# Side-chain swaps in a minibinder against a Bacteroidales sigma-70 factor

Target, DNA-directed RNA polymerase sigma-70 factor from Bacteroidales: MDKVQFKDFFDSYFDAIRRFVYYRCADEEVASDITQDVFMRVWEKRDRLDVANLKSLLYKIANDMTISYFRKSAVRLDFAKHAILENHTASVHDDLQFEEFKNMYILTLQDMPPTQREVFLMSREEDLKYGEIAERLGLSVKAIEKRMSAALKLLKTRLY

Starting minibinder, 63 residues: PKTVSDFLSDLIQIYRRYLNSGDAEKGLAELRSLMRELDRAGFSEEDARKVREAAALIKKLIR

Computed backbone of the complex, before any changes:
């Protein structure tokens, strides 16, 4: 992959990858930094990468680096806390019951194995069908179904 | 009369029933019915928006 191909790839996917990372960490600077590192990894390995599977590899690298970031830092809870929360204004609401539900959901995502979490979030946050997730990750649909089933089972255990 | 808090509690229960049953069509139907009830409840636009934002979250979870 040459510099022109890389630039086109970068321009096509950078914002999508940053959004994917942002849902996990809810910090714009961290999401931008991780995303830049993802594309740096792609450039470093450019001669060994399968261009046909590059999109799915990109999301896998992004997920792995996000997980690695949280393992290295003392900030364990923050990425899961941000997976659903919009960092926005104005809706002051005193209903602690729904906030506690949201917090437990976030904590459950944090405890979820990364391979289950990424499949769940691709399905529920990005509206991808299982076939699209399978293509992106280079896995069978059956593997996606298994990961999704495990993710939903954990959510049921924690939120039911 | 039914409060914002009551609607939010109902949203949580719709999701919990979905988690137990696995029946997404029933969960989405329950959600649509609750939103029609919200439309009739006469809340301020701010309060209705709070419930609709919570409902949008629950809807994403019930696929």
């Amino acid at each position: 992959m040459d510099k022109v191909q890389f630039k086109d790839f970068f321009d096509s996917y950078f914002d999508a990858i940053r959004r994917f990372v942002y849902y996990r960490c809810a910090d714009e600077e961290v999401a931008s930094d991780i995303t830049q590192d993802v594309f740096m990894r792609v450039w470093e390995k450019r001669d060994r990468l399968d261009v046909a599977n590059l999109k799915s590899l990109l999301y896998k690298i992004a997920n792995d680096m996000t997980i690695s970031y949280f393992r290295k830092s003392a900030v364990r809870l923050d990425f899961a806390k941000h997976a659903i929360l919009e960092n926005h204004t104005a809706s002051v609401h005193d209903d602690l019951q729904f906030e506690e539900f949201k917090n437990m959901y976030i904590l459950t995502l944090q405890d979820m194995p990364p391979t289950q979490r990424e499949v769940f979030l691709m399905s529920r946050e990005e509206d991808l069908k299982y076939g699209e997730i399978a293509e992106r990750l280079g896995l069978s649909v059956k593997a996606i179904e298994k990961r999704m089933s495990a993710a939903l089972k954990l959510l049921k255990t924690r939120l039911y | 009369p039914k409060t914002v808090s009551d609607f939010l509690s109902d949203l949580i229960q719709i999701y919990r029933r979905y988690l137990n049953s696995g029946d997404a069509e029933k969960g989405l139907a329950e959600l649509r019915s609750l939103m029609r009830e919200l439309d009739r409840a006469g809340f301020s636009e701010e309060d209705a928006r709070k419930v609709r934002e919570a409902a949008a979250l629950i809807k994403k979870l019930i696929r």

The site centred on the target's helical residues Phe98, Phe101, Tyr105 and Leu159, bordered by Asp95, Lys102, Arg124, Glu125, Asp127, Lys156 and Tyr160. The binder approached it with helices 1 and 3 and its terminal Arg63. All structures and all effects on binding were computed, not measured. Each mutant carried swaps in the binder and was compared with the incumbent, the best design up to that point.

## 1. Ile62Lys and Arg63Met

The binder with Ile62Lys and Arg63Met was predicted to underperform the incumbent by a wide margin. Position 62, in helix 3, only grazed target Arg124 with either side chain. Arg63 had rested against that arginine and formed a salt bridge with target Asp127, whereas neutral Met63 made no lasting contact. The lost charge pair was the likelier cause.

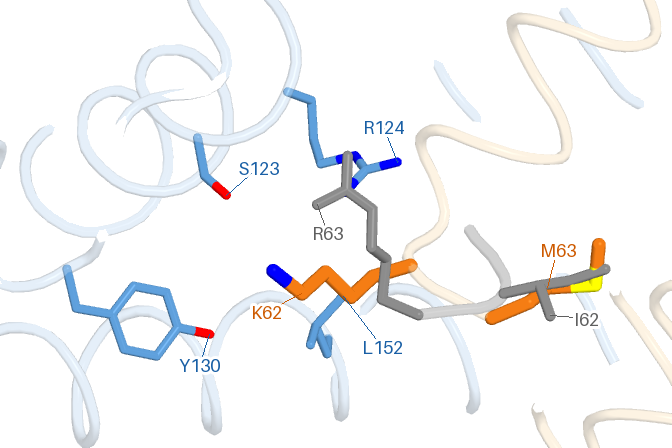
Arg63Met and Ile62Lys near target Arg124, with the old binder laid onto the new pose, old side chains in gray, new ones in orange and target residues in blue. In every panel, a dashed line is a polar contact in that particular model; a bond that most other predictions lack is treated as absent in the text.

## 2. Ile12Met, Arg16Met and Asn20Asp

With Ile12Met, Arg16Met and Asn20Asp, all in helix 1, predicted affinity diminished. Met12 kept the contacts with target Gln97, Phe98 and Phe101, and Met16 touched target Leu159 as well as Tyr160. Asp20 left Tyr160 for a salt bridge with target Lys156. These contacts did not explain the decline.

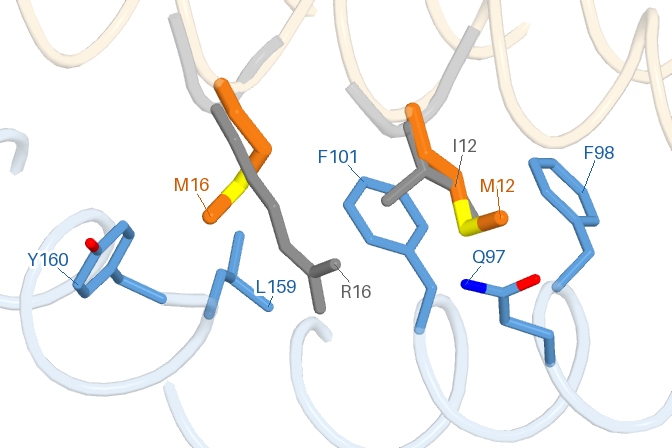
Ile12Met and Arg16Met with target Gln97, Phe98, Phe101, Leu159 and Tyr160.

## 3. Leu8Phe and Asn20Ser

Here Leu8Phe and Asn20Ser kept modelled binding about steady. Phe8 lay against target Asp95 and Phe98, as leucine had, and Ser20 still met target Tyr160. Both helix 1 positions appeared to tolerate a change of size, but without a gain the incumbent stayed.

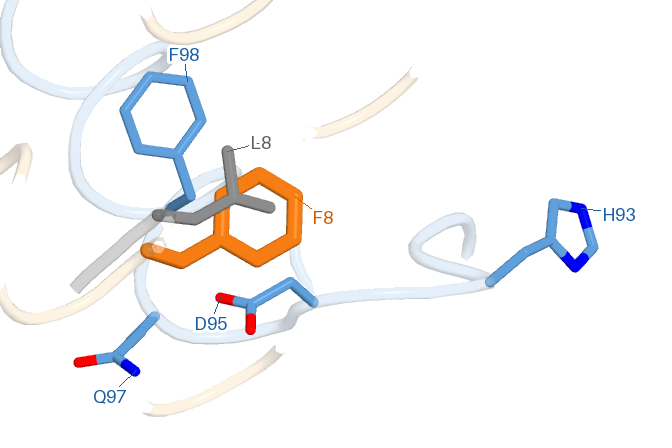
Leu8Phe with target His93, Asp95, Gln97 and Phe98.

## 4. Leu8Ile and Tyr15Lys

Leu8Ile and Tyr15Lys left the binder sticking about as tightly as before in the prediction. Ile8 preserved leucine's contacts. Lys15 still lay on target Phe101, presumably through its hydrocarbon stem, and replaced packing on target Leu159 with a hydrogen bond to its backbone. Nearby hydrophobic contacts were both gained and lost, and the mutant was not adopted.

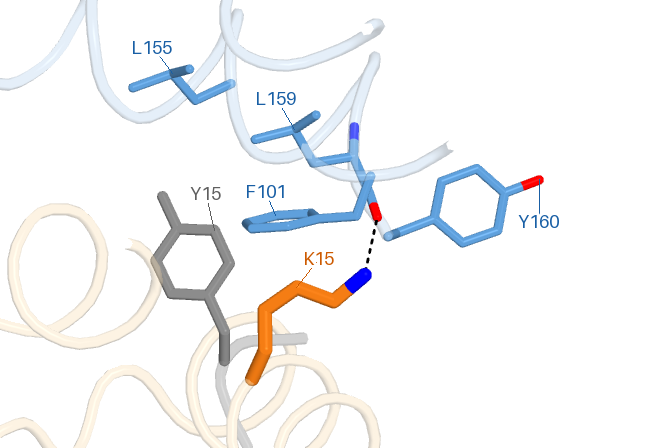
Tyr15Lys with target Phe101, Leu155, Leu159 and Tyr160.

## 5. Ser5Met, Arg49Glu and Leu61Phe

Computed for Ser5Met, Arg49Glu and Leu61Phe: much weaker binding, with no reliable placement on the target. In the incumbent, Ser5 in helix 1 had hydrogen-bonded to target Asp95, Arg49 had made no regular contact, and Leu61 in helix 3 had rested on target Tyr105. A phenyl ring may have fitted poorly there, although no swap could be singled out.

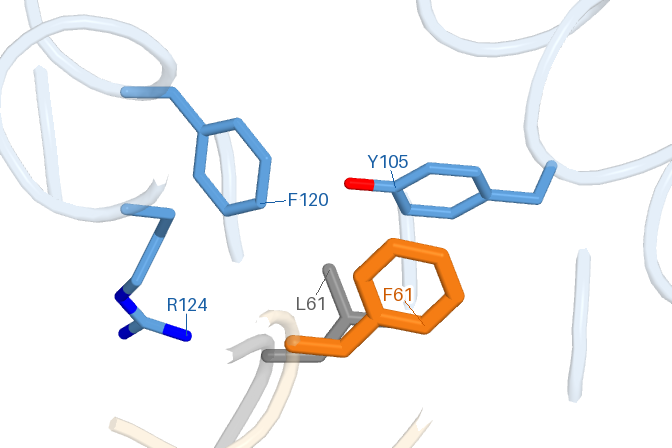
Leu61Phe with target Tyr105, Phe120 and Arg124.

## 6. Lys50Tyr, Lys60Ser and Arg63His

Relative to the incumbent, Lys50Tyr, Lys60Ser and Arg63His weakened the predicted association. Tyr50, in helix 3, exchanged contact with target His93 for a hydrogen bond to target Glu99. Ser60 and His63 made backbone hydrogen bonds with target Arg124, but the salt bridges to target Glu125 and Asp127 were gone. The neutral replacements apparently did not compensate.

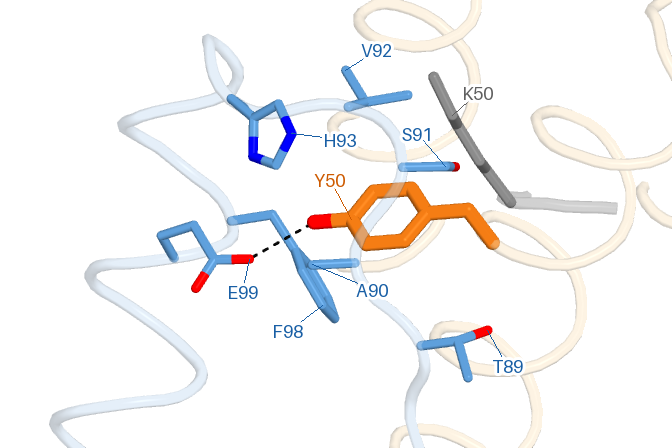
Lys50Tyr with target His93, Phe98 and Glu99.

## 7. Ser5Tyr and Arg16Met

The binder with Ser5Tyr and Arg16Met was predicted to fall far short of the incumbent, and its position was uncertain. The swaps replaced serine's hydroxyl beside target Asp95 with a bulky ring and removed the arginine lying on target Tyr160. Without a dependable pose, their separate effects could not be traced.

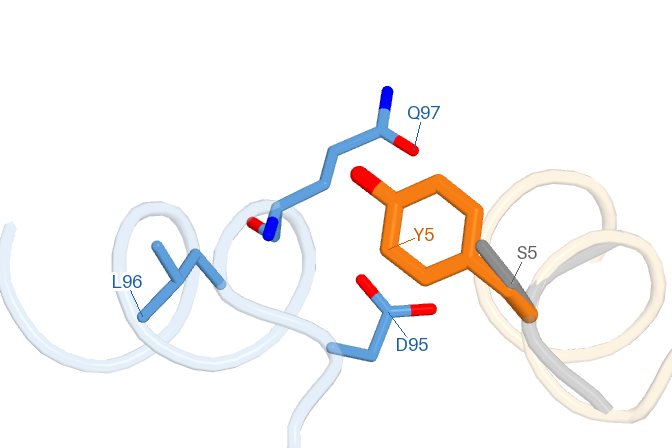
Ser5Tyr near target Asp95, Leu96 and Gln97, with the mutant laid onto the earlier design's pose.

## 8. Ala54Leu and Leu61Met

With Ala54Leu and Leu61Met in helix 3, predicted affinity dropped sharply, and no trustworthy complex emerged. Ala54 had sat against target Phe98, where leucine may have lacked room. Methionine also substituted a flexible chain for the branched one on target Tyr105, so either swap could have contributed.

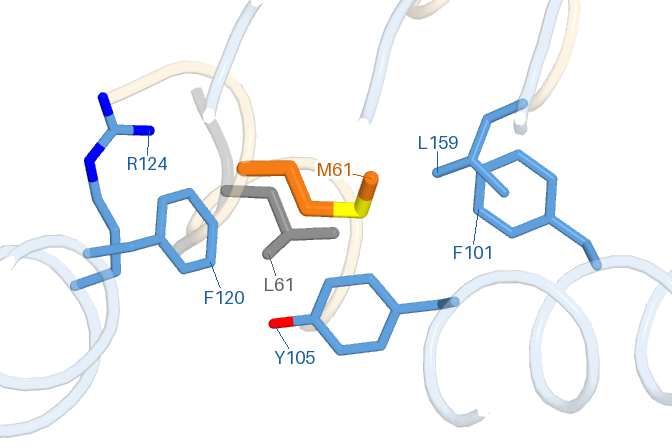
Leu61Met with target Phe101, Tyr105, Phe120, Arg124 and Leu159.

## 9. Ser5Tyr and Lys60Glu

Here Ser5Tyr and Lys60Glu greatly lowered modelled binding. Tyr5 lay on target Gln97 in place of serine's hydrogen bond to target Asp95. Glu60 turned the salt bridge with target Glu125 into a meeting of like charges, and binder Tyr18 gained a hydrogen bond to target Arg124. Repulsion was plausible, but Tyr5 had also appeared in mutant 7.

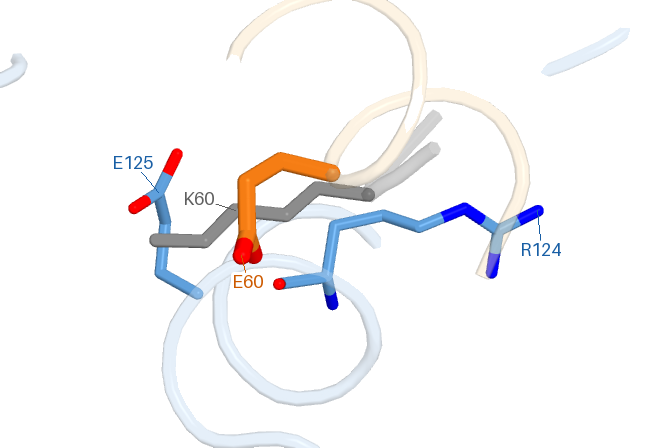
Lys60Glu with target Arg124 and Glu125.

## 10. Leu61Glu and Arg63Glu

Put simply, Leu61Glu and Arg63Glu made the binder stick far less tightly in the prediction, and its pose shifted. Glu61 hydrogen-bonded to target Tyr105 but brought negative charge close to target Glu125. Glu63 lost the bridge to target Asp127 and hardly reached target Arg124. This acidic edge seemed ill suited to further acids.

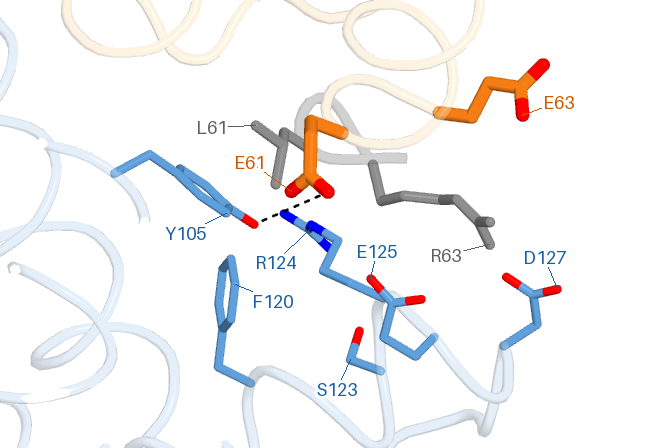
Leu61Glu and Arg63Glu with target Tyr105, Arg124, Glu125 and Asp127.

## 11. Arg16Trp and Leu57Glu

Computed for Arg16Trp and Leu57Glu: weaker binding. Trp16 stayed on target Tyr160, though binder Asn20 lost contact with that ring and binder Tyr18 gained a hydrogen bond to target Arg124. Glu57, in helix 3, formed a salt bridge with target Lys102 but gave up leucine's contact with target Phe98. The charge pair may have been worth less than the hydrophobic packing.

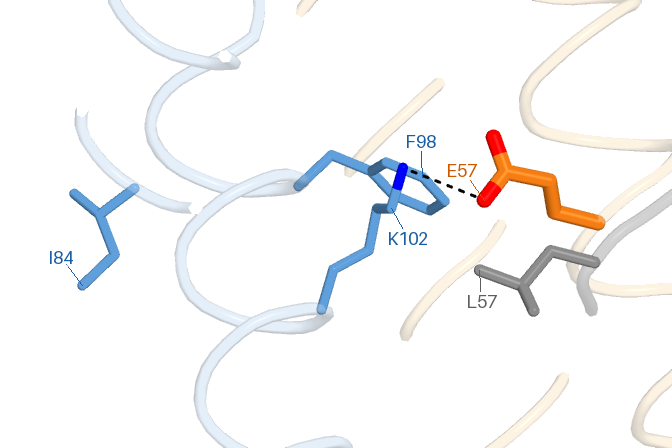
Leu57Glu with target Ile84, Phe98 and Lys102.

## 12. Tyr15Glu, Asn20Leu and Lys50Leu

Compared with the incumbent, Tyr15Glu, Asn20Leu and Lys50Leu weakened the modelled association. Glu15 kept target Phe101 but lost Leu159, without the hydrogen bond that lysine had supplied. Leu20 moved from target Tyr160 to Leu152, Lys153 and Lys156, and Leu50 only brushed target His93. New contacts from binder Leu61 and Arg63 apparently did not offset the losses.

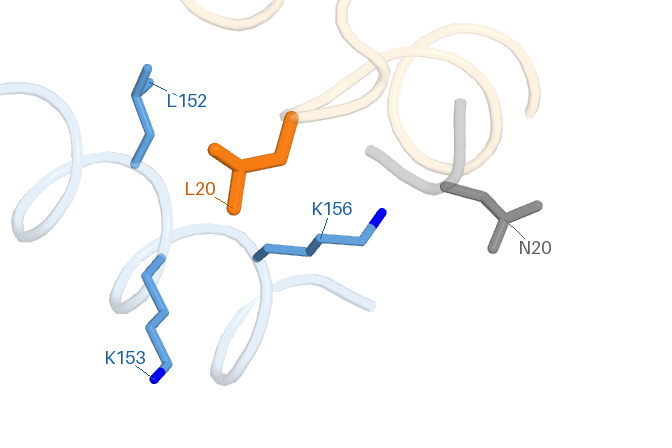
Asn20Leu near target Leu152, Lys153 and Lys156, with the old binder laid onto the new pose.

## 13. Arg16Phe and Ala54Trp

The binder with Arg16Phe and Ala54Trp was predicted to underperform the incumbent heavily and could not be placed reliably. Both swaps put aromatic rings where the binder had met target rings, at Tyr160 and Phe98 respectively. Together with mutant 8, this suggested little space at position 54, although neither enlargement was tested alone.

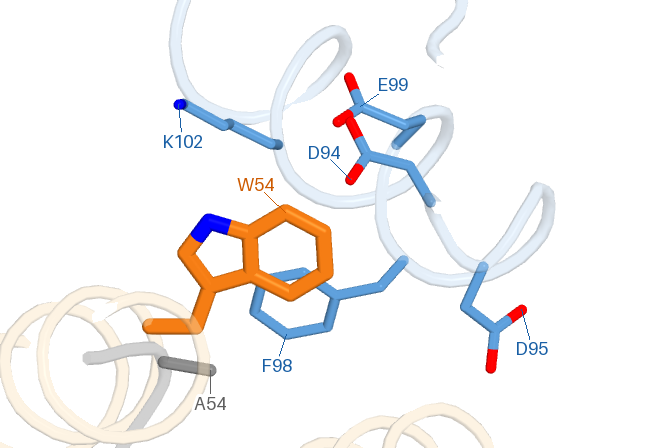
Ala54Trp with target Asp95, Phe98, Glu99 and Lys102.

## 14. Glu46Lys and Lys60Ala

With Glu46Lys and Lys60Ala in helix 3, predicted affinity improved, and this mutant became the incumbent. Neither residue at position 46 contacted the target consistently. Ala60 lost the bridge to target Glu125 but lay against target Arg124, with which it and binder Ile62 made backbone hydrogen bonds. Binder Leu57 and Leu61 newly reached target Phe101 and Leu155, respectively. The helix may have seated more closely, and Lys46 may have helped through long-range electrostatics.

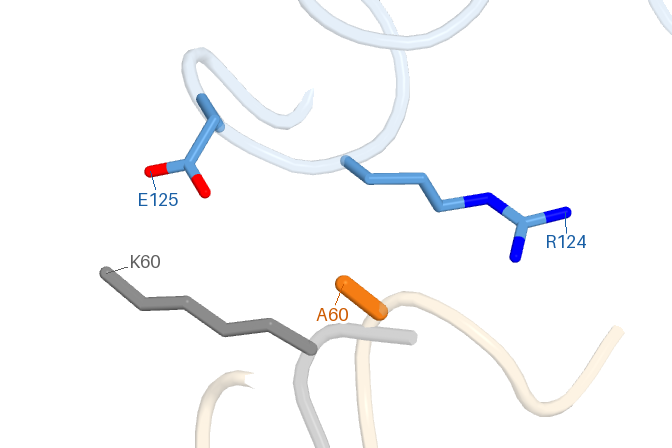
Lys60Ala with target Arg124 and Glu125.

## 15. Asn20Asp and Ala60Lys

Here Asn20Asp and Ala60Lys raised modelled binding, and both were carried forward. Asp20 preserved the packing and hydrogen bond that Asn20 by then made with target Tyr160. The restored Lys60 kept alanine's contacts with target Arg124 and recovered the bridge to target Glu125. Binder Arg63 regained its bridge to target Asp127, while Ile62 lost its backbone bond. The charge pairs probably helped, which cast doubt on alanine as the source of the preceding gain.

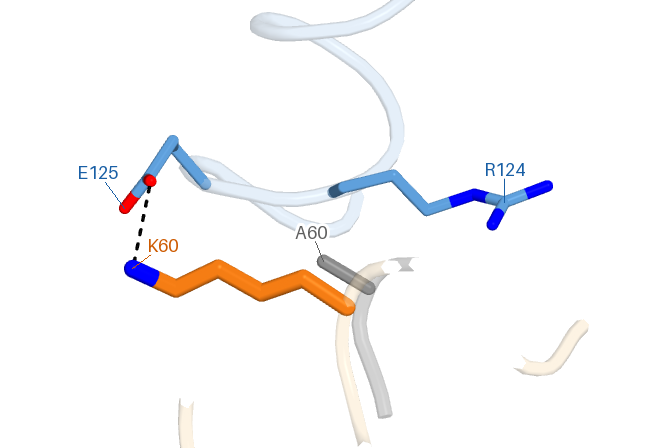
Ala60Lys with target Arg124 and Glu125.

## 16. Leu8Phe, Asp10Glu and Ile12Lys

Leu8Phe, Asp10Glu and Ile12Lys, all in helix 1, made the binder stick much less tightly in the prediction. Phe8 kept target Phe98 but lost Asp95, and position 10 stayed off the interface. Lys12 lost target Gln97 and placed a charged side chain against target Phe98 and Phe101. Since mutant 3 had tolerated Phe8, the lysine was the main suspect.

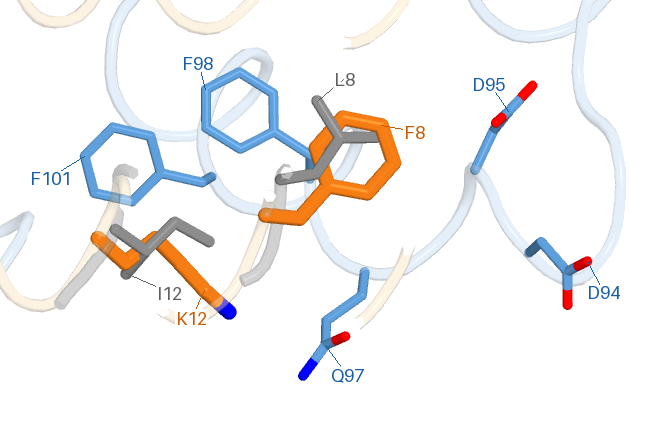
Ile12Lys and Leu8Phe with target Asp95, Gln97, Phe98 and Phe101.

## 17. Arg16Phe and Leu19Met

Computed for Arg16Phe and Leu19Met: much weaker binding. Phe16 lay on target Tyr160, which Arg16 had only skimmed in this incumbent. However, Met19 loosened leucine's contacts with target Lys156 and Tyr160, and binder Asp20 lost both its packing and its hydrogen bond to Tyr160. One aromatic contact seemed to have come at the expense of its helix 1 neighbours.

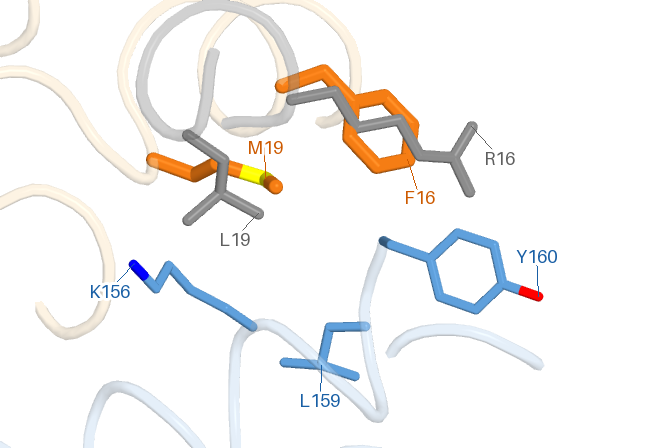
Leu19Met and Arg16Phe with target Lys156, Leu159 and Tyr160.

## 18. Ser5Lys, Ser9Ala and Leu19Val

Relative to the incumbent, Ser5Lys, Ser9Ala and Leu19Val strengthened the predicted association, and all were kept. Position 5 traded a marginal contact with target Asp95 for one with Asp94, and position 9 remained at the fringe of target Gln97. Val19 retained target Lys156 and Tyr160, while binder Tyr15 and Tyr18 newly reached Lys156. The shorter valine may have let helix 1 approach, though lysine's charge or alanine's helical preference could also have contributed.

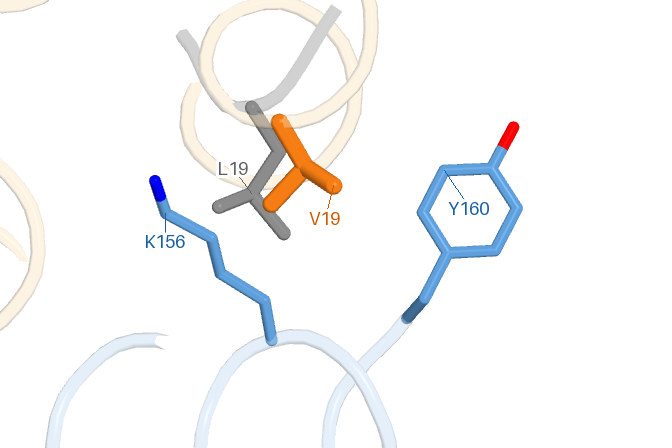
Leu19Val with target Lys156 and Tyr160.

## 19. Ile12Leu, Leu61Ile and Arg63Ile

The binder with Ile12Leu, Leu61Ile and Arg63Ile was predicted to underperform the incumbent. Leu12 preserved isoleucine's contacts. Ile61 kept target Phe101 and Tyr105 but no longer reached Leu155 or Leu159. Ile63 lost the bridge to target Asp127 and the hydrogen bonds to the backbone carbonyls of target Ser123 and Arg124. Helix 1 also shed contacts with target Lys156 and Tyr160. Leucine's shape and arginine's polar tip both appeared to matter.

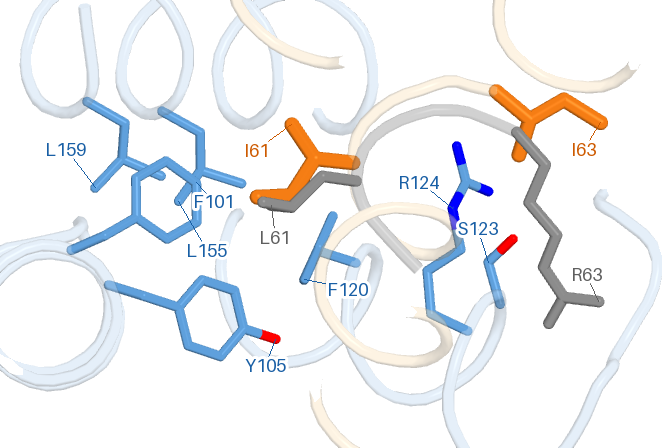
Leu61Ile and Arg63Ile with target Phe101, Tyr105, Ser123, Arg124, Leu155 and Leu159.

## Final design and preferences of the target

Mutant 18 was the best overall, with a confidently modelled interface and far better predicted binding than the start. Its net swaps were Ser5Lys, Ser9Ala, Leu19Val, Asn20Asp and Glu46Lys.

Final sequence: PKTVKDFLADLIQIYRRYVDSGDAEKGLAELRSLMRELDRAGFSEKDARKVREAAALIKKLIR

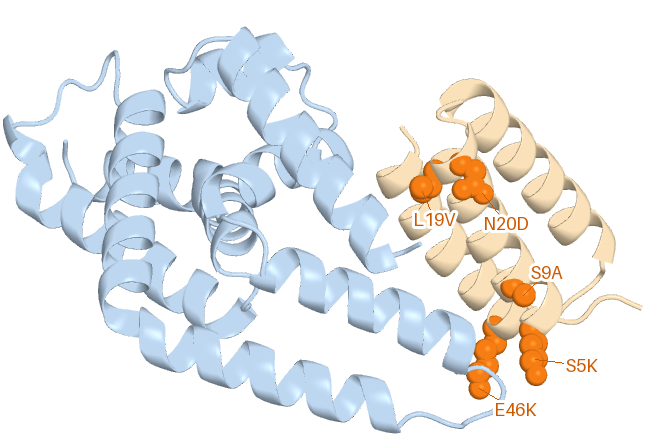
The final complex, with the target in pale blue, the binder in pale orange and side chains that differ from the start as orange spheres.

Because swaps were always combined, preferences at single positions remained inferences. The predictions favored a hydrophobic centre, with binder Leu8, Ile12, Ala54, Leu57 and Ile58 covering target Phe98, and Leu61 spanning target Phe101, Tyr105, Leu155 and Leu159. Position 8 accepted other hydrophobic residues, and position 15 accepted lysine as well as tyrosine.

At the rim, they favored positive binder residues facing target acids: Lys50 with Asp95, Lys60 with Glu125 and Arg63 with Asp127. Around target Lys156 and Tyr160, the preferred binder arrangement combined Tyr15, Tyr18 and Arg16 with a compact Val19 and a hydrogen-bonding Asp20.

The predictions argued against enlarging binder Ala54, charging positions 12 or 57, placing acids at 60, 61 or 63, and using methionine or tyrosine at 5. Every mutant that replaced Ile12, Arg16, Leu61 or Arg63 was predicted to bind more weakly.